Fitting a minibinder to a DUF1259 protein

The site on this DUF1259 domain-containing protein from Bacillota poses a mixed chemical problem: nonpolar side chains from strands and a helix lie alongside charged arginines. A binder must cover greasy surface while leaving charged groups with water or suitable partners.

Target sequence: MSKTTNIIGGEVITAAPVCVVQRLRNIDATILGRRTRSPLALPFALSFENNIDGRTLNLGETVILQEEINRFLTALRRRGIIVTAVHNHWLFENPRLMYMHWENVGDPVKFARNSIEAAREARLF

Starting minibinder, 85 residues: SDKDLFDEKQLRAIQEAALIVLESDYRTRVEDARRRNRSTGPDALSDAELKAELRRIERSFERKVRRARRIFKKLIAAARRRAAQ

Here is the predicted structure of the unmutated complex.
């Protein structure tokens, strides 16, 4: 029996005027008792766009487990990144799925590197 | 608005940022496959299955990188044309 996993995620979704790159977290989750691999449920995504002053606006979003929130928040804040929202999306999910958003204006490479390093430090990956 | 469009320098930086995310996903998938090869249970991988899975992961990653590079190549060319005007 093949155990091959369909590789979905980790792709540039759009590149102008807003660049979005997204991957999915590998969380075994259900919504209404049904397993999900939806990018609406399990994203880790960054976006970059040019604003009026020529620097990029950098945004992040991830699905996050409750026990990961403070670790990721601390790791992002230590890197000077604004954490701007923590909330849920779903009412009937298992396990509890939360969502965290972070942001800055500046160098997109530094933002991407810091986001990935913070996520690994917090053990999201 | 043309003010919101990226110049070439920004596009090259954003491309690098996107590749960082793609590389992180690639690393995670390789780590997961190797973990499954060391484990027992329904998701475990034999040595042969690991080799096949790693090849699939690598091909998928290469495809995503090529697509990203193609997208940014077109955007950079457009940015250069705007700068020449």
């Amino acid at each position: 029996m093949s155990k091959t996993t369909n590789i979905i995620g980790g792709e540039v979704i759009t590149a102008a005027p807003v660049c979005v790159v997204q991957r999915l977290r590998n969380i075994d989750a259900t919504i209404l008792g049904r397993r999900t691999r939806s990018p609406l449920a399990l994203p880790f995504a960054l976006s970059f766009e040019n604003n009026i002053d020529g620097r990029t606006l950098n945004l992040g979003e991830t699905v996050i487990l409750q026990e990961e929130i403070n670790r990721f928040l601390t790791a992002l804040r230590r890197r000077g990144i604004i954490v701007t929202a923590v909330h849920n999306h779903w009412l009937f999910e298992n396990p509890r799925l939360m969502y965290m958003h972070w942001e800055n204006v500046g160098d997109p490479v530094k933002f991407a590197r810091n986001s990935i390093e913070a996520a690994r430090e917090a053990r999201l990956f | 608005s043309d003010k919101d469009l990226f110049d070439e320098k920004q596009l090259r930086a954003i491309q690098e940022a996107a590749l960082i995310v793609l590389e992180s996903d690639y690393r995670t998938r390789v780590e997961d496959a190797r973990r499954r090869n060391r484990s027992t249970g329904p998701d475990a991988l034999s040595d042969a299955e690991l080799k096949a899975e790693l090849r699939r992961i690598e091909r998928s990653f290469e495809r995503k990188v090529r697509r990203a590079r193609r997208i940014f190549k077109k955007l950079i060319a457009a940015a250069r044309r705007r700068a020449a005007q």

Every structure and every effect on binding described here comes from a predictive model, not from laboratory measurement. Each design is made from the best so far, called the reference, and its mutations carry forward only if it becomes the new reference. Mutated residues always belong to the binder.

Problem 1. Binder Lys3, in a loop, hydrogen-bonds through its backbone to target Asn50. Is lysine 3 to arginine harmful or helpful?

Solution. Neither, by prediction. Arg3 has no steady contact, so the lost bond seems dispensable.

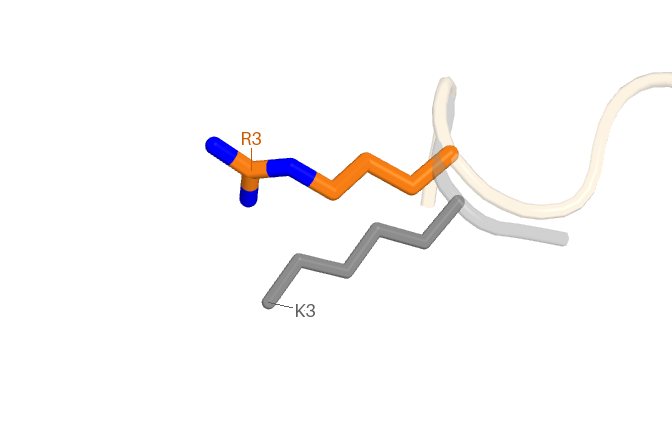
Lysine 3 to arginine, with the old side chain gray and the new orange; target residues, blue in close-ups, are too distant to appear here. Each close-up shows one of several predicted models, with close polar atoms joined by dashes; the text counts only contacts that most of the models share.

Problem 2. In the binder's first helix, Glu31 forms a salt bridge with target Arg120, while its loop residue Ser46 has no steady partner. Do glutamate 31 to arginine and serine 46 to asparagine strengthen the binder's hold?

Solution. No, predicted binding stays roughly where it was. Asn46 remains unengaged. Arg31 brings a like charge near target Arg120 while binder Arg27 leaves it, perhaps exchanging one repulsion for another.

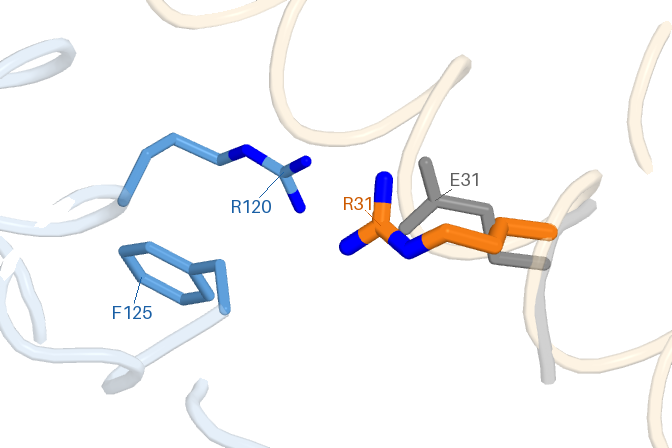
Glutamate 31 to arginine, with target Arg120 and Phe125.

Problem 3. Binder Ile20, in the first helix, rests against target Ala112 and Arg113. Is isoleucine 20 to threonine worth making?

Solution. Probably not; binding is predicted to fall. Thr20 only grazes target Arg113 and Ile116, and neighboring contacts with target Val21 and Arg23 are lost. A smaller, polar side chain probably covers the target helix poorly.

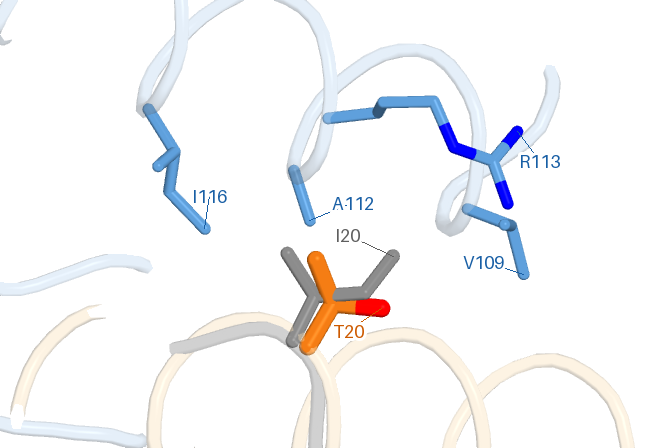
Isoleucine 20 to threonine, with target Ala112, Arg113 and Ile116.

Problem 4. Binder Arg27, in the first helix, lies against target Arg120; Ala68, in the second, brushes target Val12. Are arginine 27 to glutamate and alanine 68 to leucine a good idea or a bad one?

Solution. A good idea: predicted affinity rises, and this becomes the reference. Glu27 has no steady contact, and Leu68 still only brushes target Val12. Relief of charge repulsion is a plausible cause, though neither mutation is tested alone.

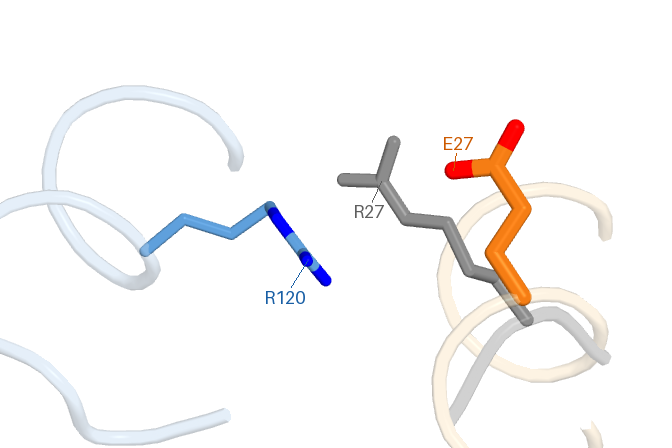
Arginine 27 to glutamate, with target Arg120.

Problem 5. Binder loop residue Phe6 leans on target Pro17 and Glu49, and second-helix Arg67 hydrogen-bonds to the backbone of target Val12. Were the binder to carry phenylalanine 6 to serine and arginine 67 to isoleucine, how would it fare?

Solution. Likely on par with the reference. The pose shifts, Ser6 skims target Gly54, and Ile67 disengages. New packing by binder Gln10 and Ile14 against target Thr56 may offset the losses.

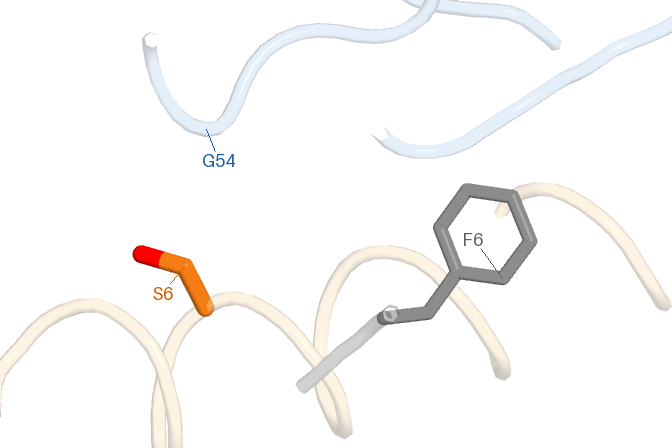
Phenylalanine 6 to serine near target Gly54, with the old binder laid onto the new pose.

Problem 6. Binder Arg67 bonds to the backbone of target Val12. Where does arginine 67 to proline land relative to the reference?

Solution. On par, in the model. The bond disappears, while binder Gln10 gains one to the backbone of target Gly54. Proline usually strains helices, but no net cost shows here.

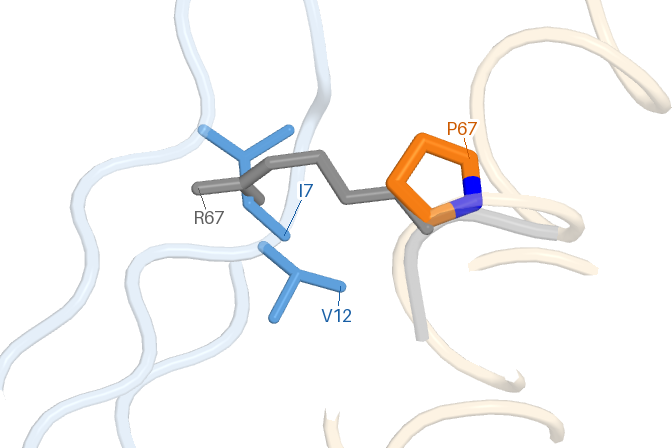
Arginine 67 to proline, with target Ile7 and Val12.

Problem 7. Along the binder's first helix, Ile14 nestles against target Cys19, Phe48 and Pro108, while Ser24 hydrogen-bonds to target Arg23 and touches Ile116. Are isoleucine 14 to lysine and serine 24 to glutamine harmful or helpful?

Solution. Very harmful, the prediction suggests. No reliable binding arrangement emerges. Burying lysine's charge in a nonpolar patch is the likelier cause, but glutamine may contribute.

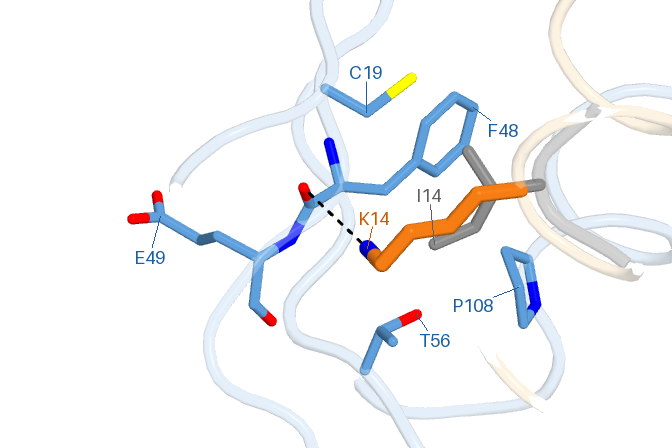
Isoleucine 14 to lysine, with target Cys19, Phe48 and Pro108.

Problem 8. Binder Ala18, in the first helix, sits on target strand residue Val21, and binder Glu31 pairs with target Arg120. Do alanine 18 to glutamine and glutamate 31 to glycine strengthen the hold?

Solution. No, predicted binding gets much weaker. Gln18 reaches target Cys19 and Val21, Gly31 loses the salt bridge, and the shifted binder gives up contacts with target Gly10 and Val12. Glutamine may be too long and polar here, and glycine may loosen the helix.

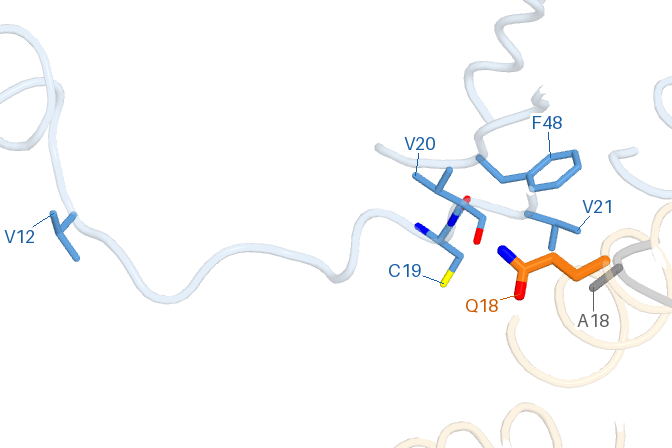
Alanine 18 to glutamine, with target Val12, Cys19 and Val21.

Problem 9. Binder Phe6 meets target Pro17 and Glu49, and second-helix Leu75 covers target Ala15 and Ala16. Are phenylalanine 6 to isoleucine and leucine 75 to glutamate worth making?

Solution. Not for binding; no change is expected. Ile6 grazes target Asn50, and Glu75 still meets Ala16. Binder Ile71 and Phe72 take over target Ala15, possibly compensating.

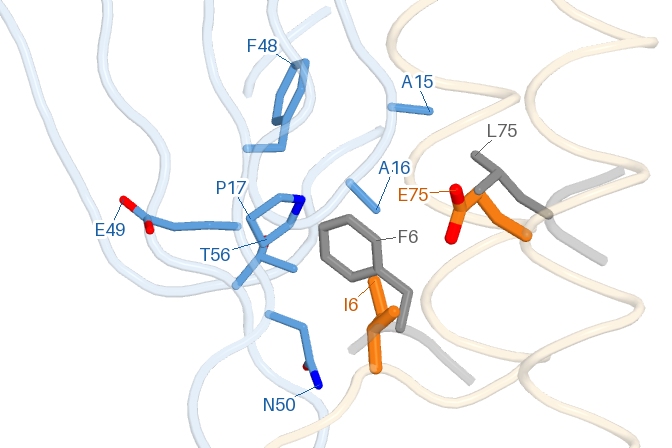
Phenylalanine 6 to isoleucine and leucine 75 to glutamate, with target Ala15, Ala16, Pro17 and Asn50.

Problem 10. Binder Phe6 touches target Pro17 and Glu49, and binder Ser24 contacts target Arg23 and Ile116. Are phenylalanine 6 to histidine and serine 24 to glutamate a good idea or a bad one?

Solution. Neither, really; computed binding holds steady. His6 touches target Glu49 and bonds to the Asn50 backbone. Glu24 keeps target Ile116 but trades the Arg23 bond for a salt bridge with Arg120, perhaps an even exchange.

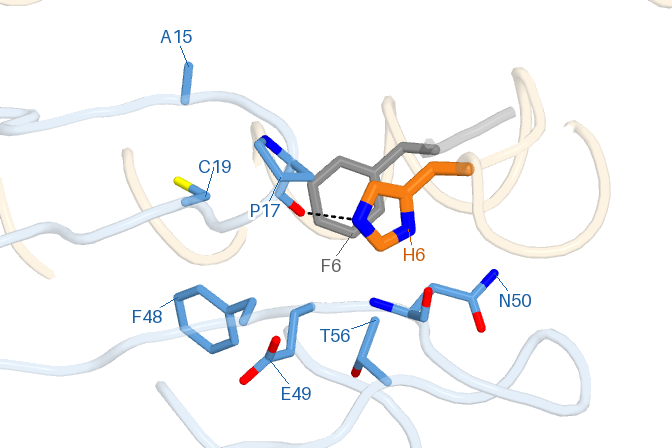
Phenylalanine 6 to histidine, with target Pro17, Glu49 and Asn50.

Problem 11. Binder Leu22, in the first helix, lies across target Gly10 and Glu11. Were the binder to carry leucine 22 to tyrosine, how would it fare?

Solution. Likely worse than the reference. Tyr22 keeps those partners, adds target Val21 and bonds to the Val12 backbone, but binder Lys64 loses target Gly10. The ring may crowd this strand, although the contacts do not clearly explain the decline.

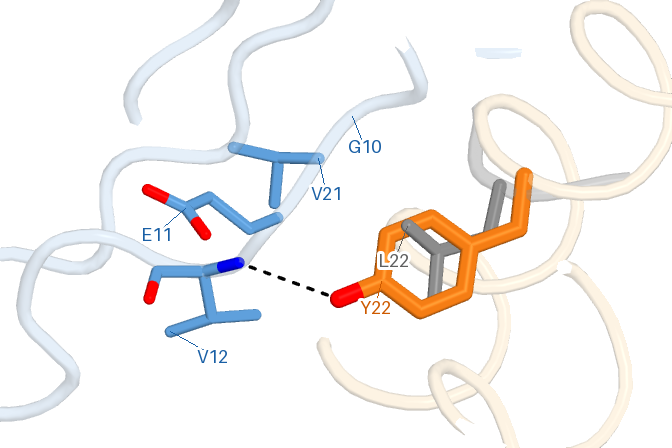
Leucine 22 to tyrosine, with target Gly10, Glu11, Val12 and Val21.

Problem 12. Binder Arg29 and Glu53, in the first and second helices, lack steady target contacts in the reference. Where does a design with arginine 29 to lysine and glutamate 53 to methionine land?

Solution. On par, as modelled. Lys29 just reaches target Ile8 and Gly9, and Met53 stays unengaged, so both seem peripheral.

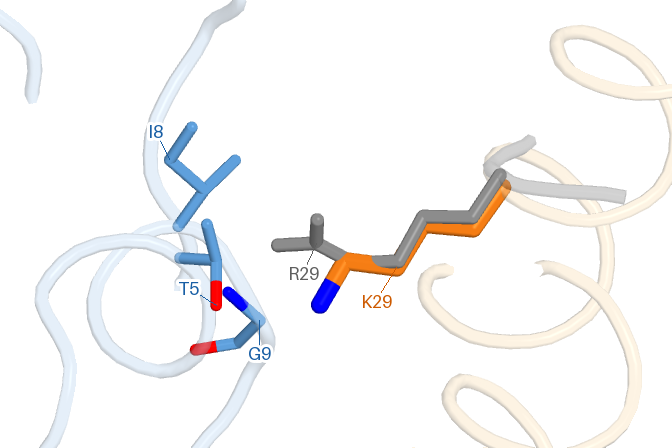
Arginine 29 to lysine, with target Thr5, Ile8 and Gly9.

Problem 13. Binder Phe6 rests on target Pro17 and Glu49, while second-helix Arg63 has no steady partner. Are phenylalanine 6 to leucine and arginine 63 to lysine harmful or helpful?

Solution. Harmful, by prediction. Leu6 makes only glancing contacts around target Pro17, Glu49 and Asn50, and Lys63 remains unengaged. Other designs lose the phenylalanine without penalty, so the contacts leave this result unexplained.

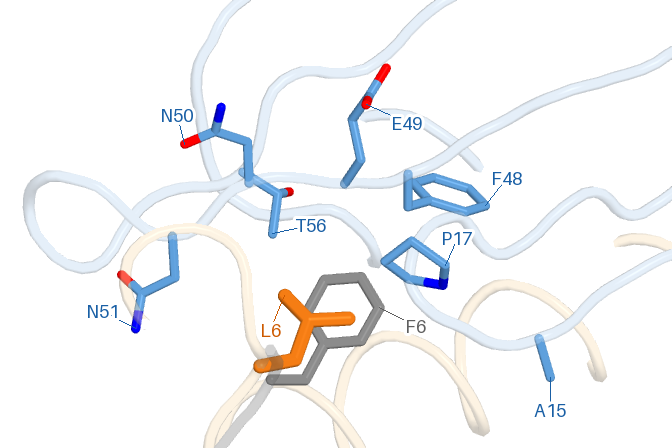
Phenylalanine 6 to leucine, with target Pro17, Glu49 and Asn50.

Problem 14. Binder Ser24 contacts target Arg23 and Ile116, and binder Glu31 pairs with target Arg120. Do serine 24 to aspartate and glutamate 31 to arginine strengthen the hold?

Solution. Yes, predicted binding strengthens, and both mutations enter the reference. Asp24 keeps target Ile116 and forms salt bridges with Arg23 and Arg120, whereas the longer glutamate in design 10 bridges only Arg120. Binder Arg31 sits near the like charge of target Arg120, as in the neutral design 2. Aspartate is therefore the likelier contributor, though it is not tested alone.

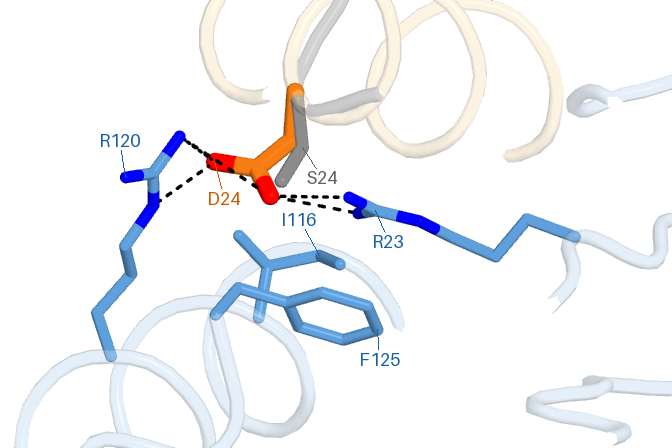
Serine 24 to aspartate, with target Arg23, Ile116 and Arg120.

Problem 15. Binder Ala18 sits on target Val21, and second-helix Ile71 brushes target Ala15. Are alanine 18 to tryptophan and isoleucine 71 to methionine worth making?

Solution. Probably not; binding is predicted to fall sharply. Trp18 spreads over target Val12, Thr14, Cys19 and Val21, and Met71 meets Thr14. However, binder Val21 loses target Leu46, and binder Leu22 loses target Gly10 and Glu11. The bulky ring may wedge the helix away.

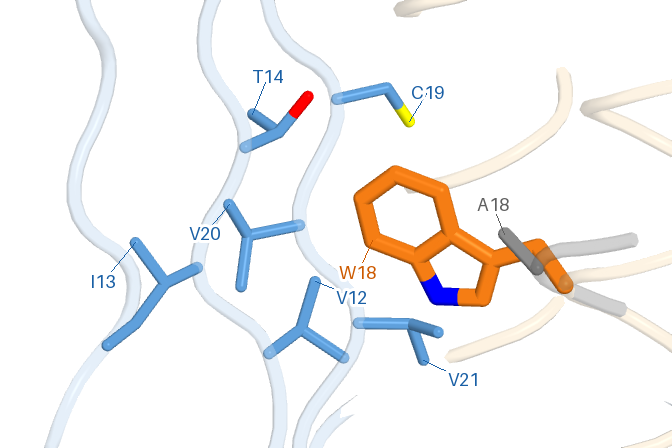
Alanine 18 to tryptophan, with target Val12, Thr14, Cys19 and Val21.

Problem 16. In the binder's first helix, Glu16 touches target Val109, and Ala17 fits against target Phe48 and Pro108. Are glutamate 16 to aspartate and alanine 17 to lysine a good idea or a bad one?

Solution. A bad idea; predicted binding drops steeply, and the binder cannot be placed with confidence. A long, charged lysine probably cannot fit alanine's nonpolar niche, though aspartate may also weaken the helix.

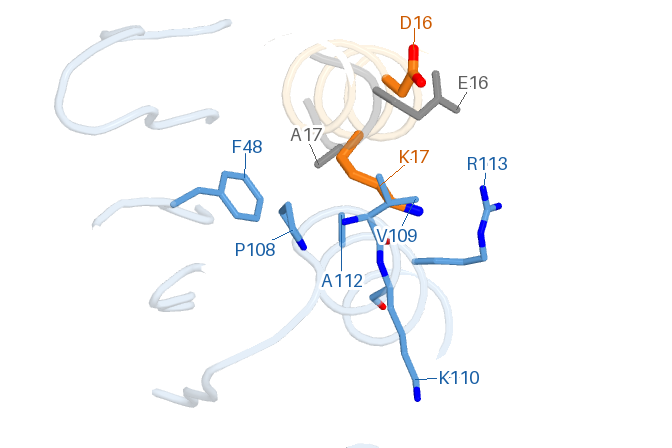
Alanine 17 to lysine and glutamate 16 to aspartate, laid onto the earlier pose, with target Phe48, Pro108 and Val109.

Problem 17. Binder loop residue Ser46 has no lasting target contact. Were the binder to carry serine 46 to asparagine alone, how would it fare?

Solution. Likely on par with the reference. Asn46 also finds no partner, as expected away from the interface.

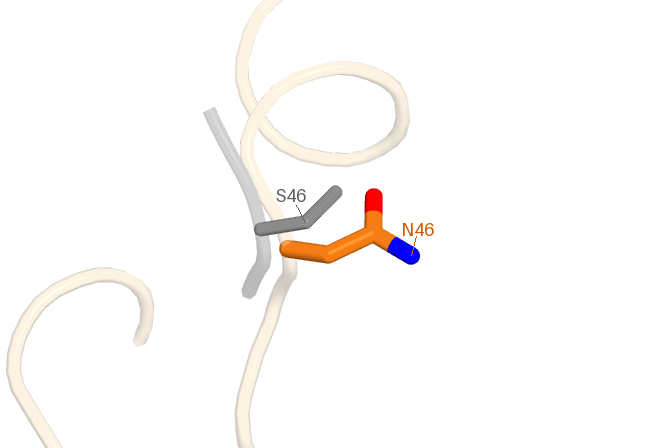
Serine 46 to asparagine, with no target residue near enough to draw.

Problem 18. In the binder's first helix, Asp25 forms a salt bridge with target Arg23 and bonds to the Gly10 backbone; Thr28 hydrogen-bonds to target Arg23 and Arg120 and touches Phe125. Where does a design with aspartate 25 to tyrosine and threonine 28 to glutamate land?

Solution. Far below the reference, in the model. Tyr25 lies against target Gly9 and Arg23, Glu28 pairs with that arginine, and binder Ile20 loses target Ala112. The new salt bridge apparently cannot replace a compact polar network.

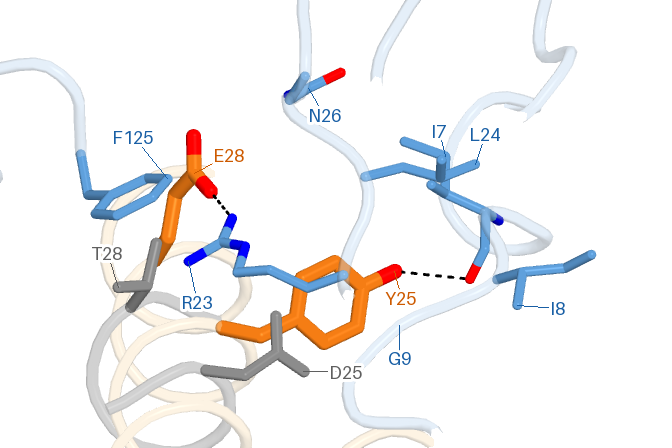
Aspartate 25 to tyrosine and threonine 28 to glutamate, with target Gly9, Arg23 and Phe125.

Problem 19. Binder Ala18 rests on target Val21. Is alanine 18 to valine harmful or helpful?

Solution. Helpful, the model predicts, and this becomes the reference. Val18 keeps the same partner, and binder Val21 gains target Ile116. A modest nonpolar enlargement probably fills space without the disruption seen in the glutamine and tryptophan designs.

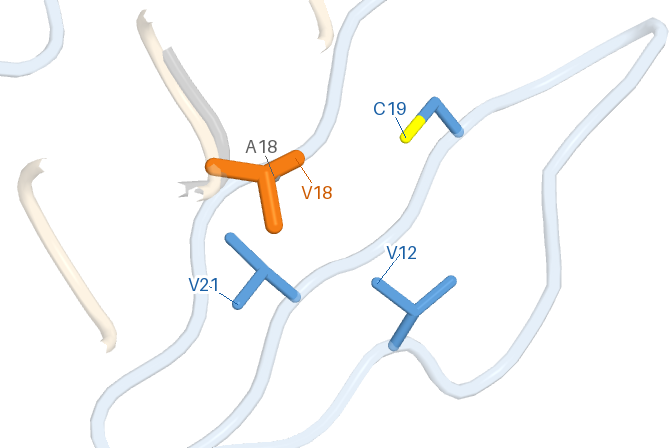
Alanine 18 to valine, with target Val12, Cys19 and Val21.

Design 19 is the best overall, with a confidently modelled interface and far better predicted binding than the start. It carries alanine 18 to valine, serine 24 to aspartate, arginine 27 to glutamate, glutamate 31 to arginine and alanine 68 to leucine.

Final sequence: SDKDLFDEKQLRAIQEAVLIVLEDDYETRVRDARRRNRSTGPDALSDAELKAELRRIERSFERKVRRLRRIFKKLIAAARRRAAQ

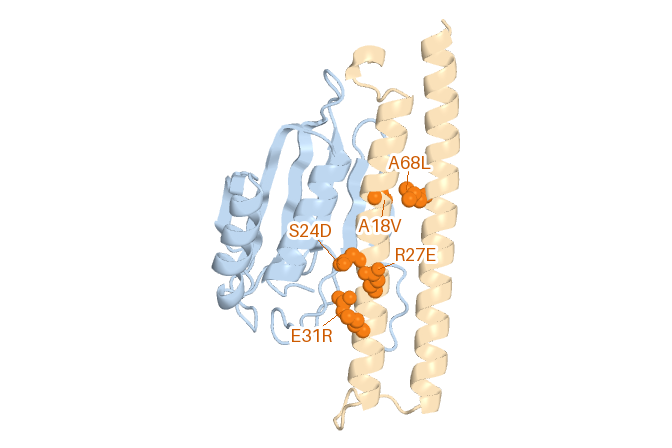
The final complex, with the target pale blue, the binder pale orange and side chains that differ from the start as orange spheres.

The predictions favor a first helix with a closely fitted nonpolar face. Binder Ile14 and small Ala17 cover target Phe48 and Pro108, binder Val18, Val21 and Leu22 lie on the target's strands, and binder Ile20 meets its helix. Farther along, short acidic or polar side chains are favored: binder Asp24, Asp25 and Thr28 engage target Arg23, with Asp24 also reaching target Arg120. Binder positions 3, 29, 46 and 67 appear more forgiving.

The predictions discourage threonine at binder position 20 and tyrosine at 22. Paired mutations also suggest, less certainly, avoiding lysine at 14 or 17, long or bulky side chains at 18, arginine at 27, and larger replacements at 25 and 28. In these models, the target favors a snug fit and well-placed negative charge over additional bulk.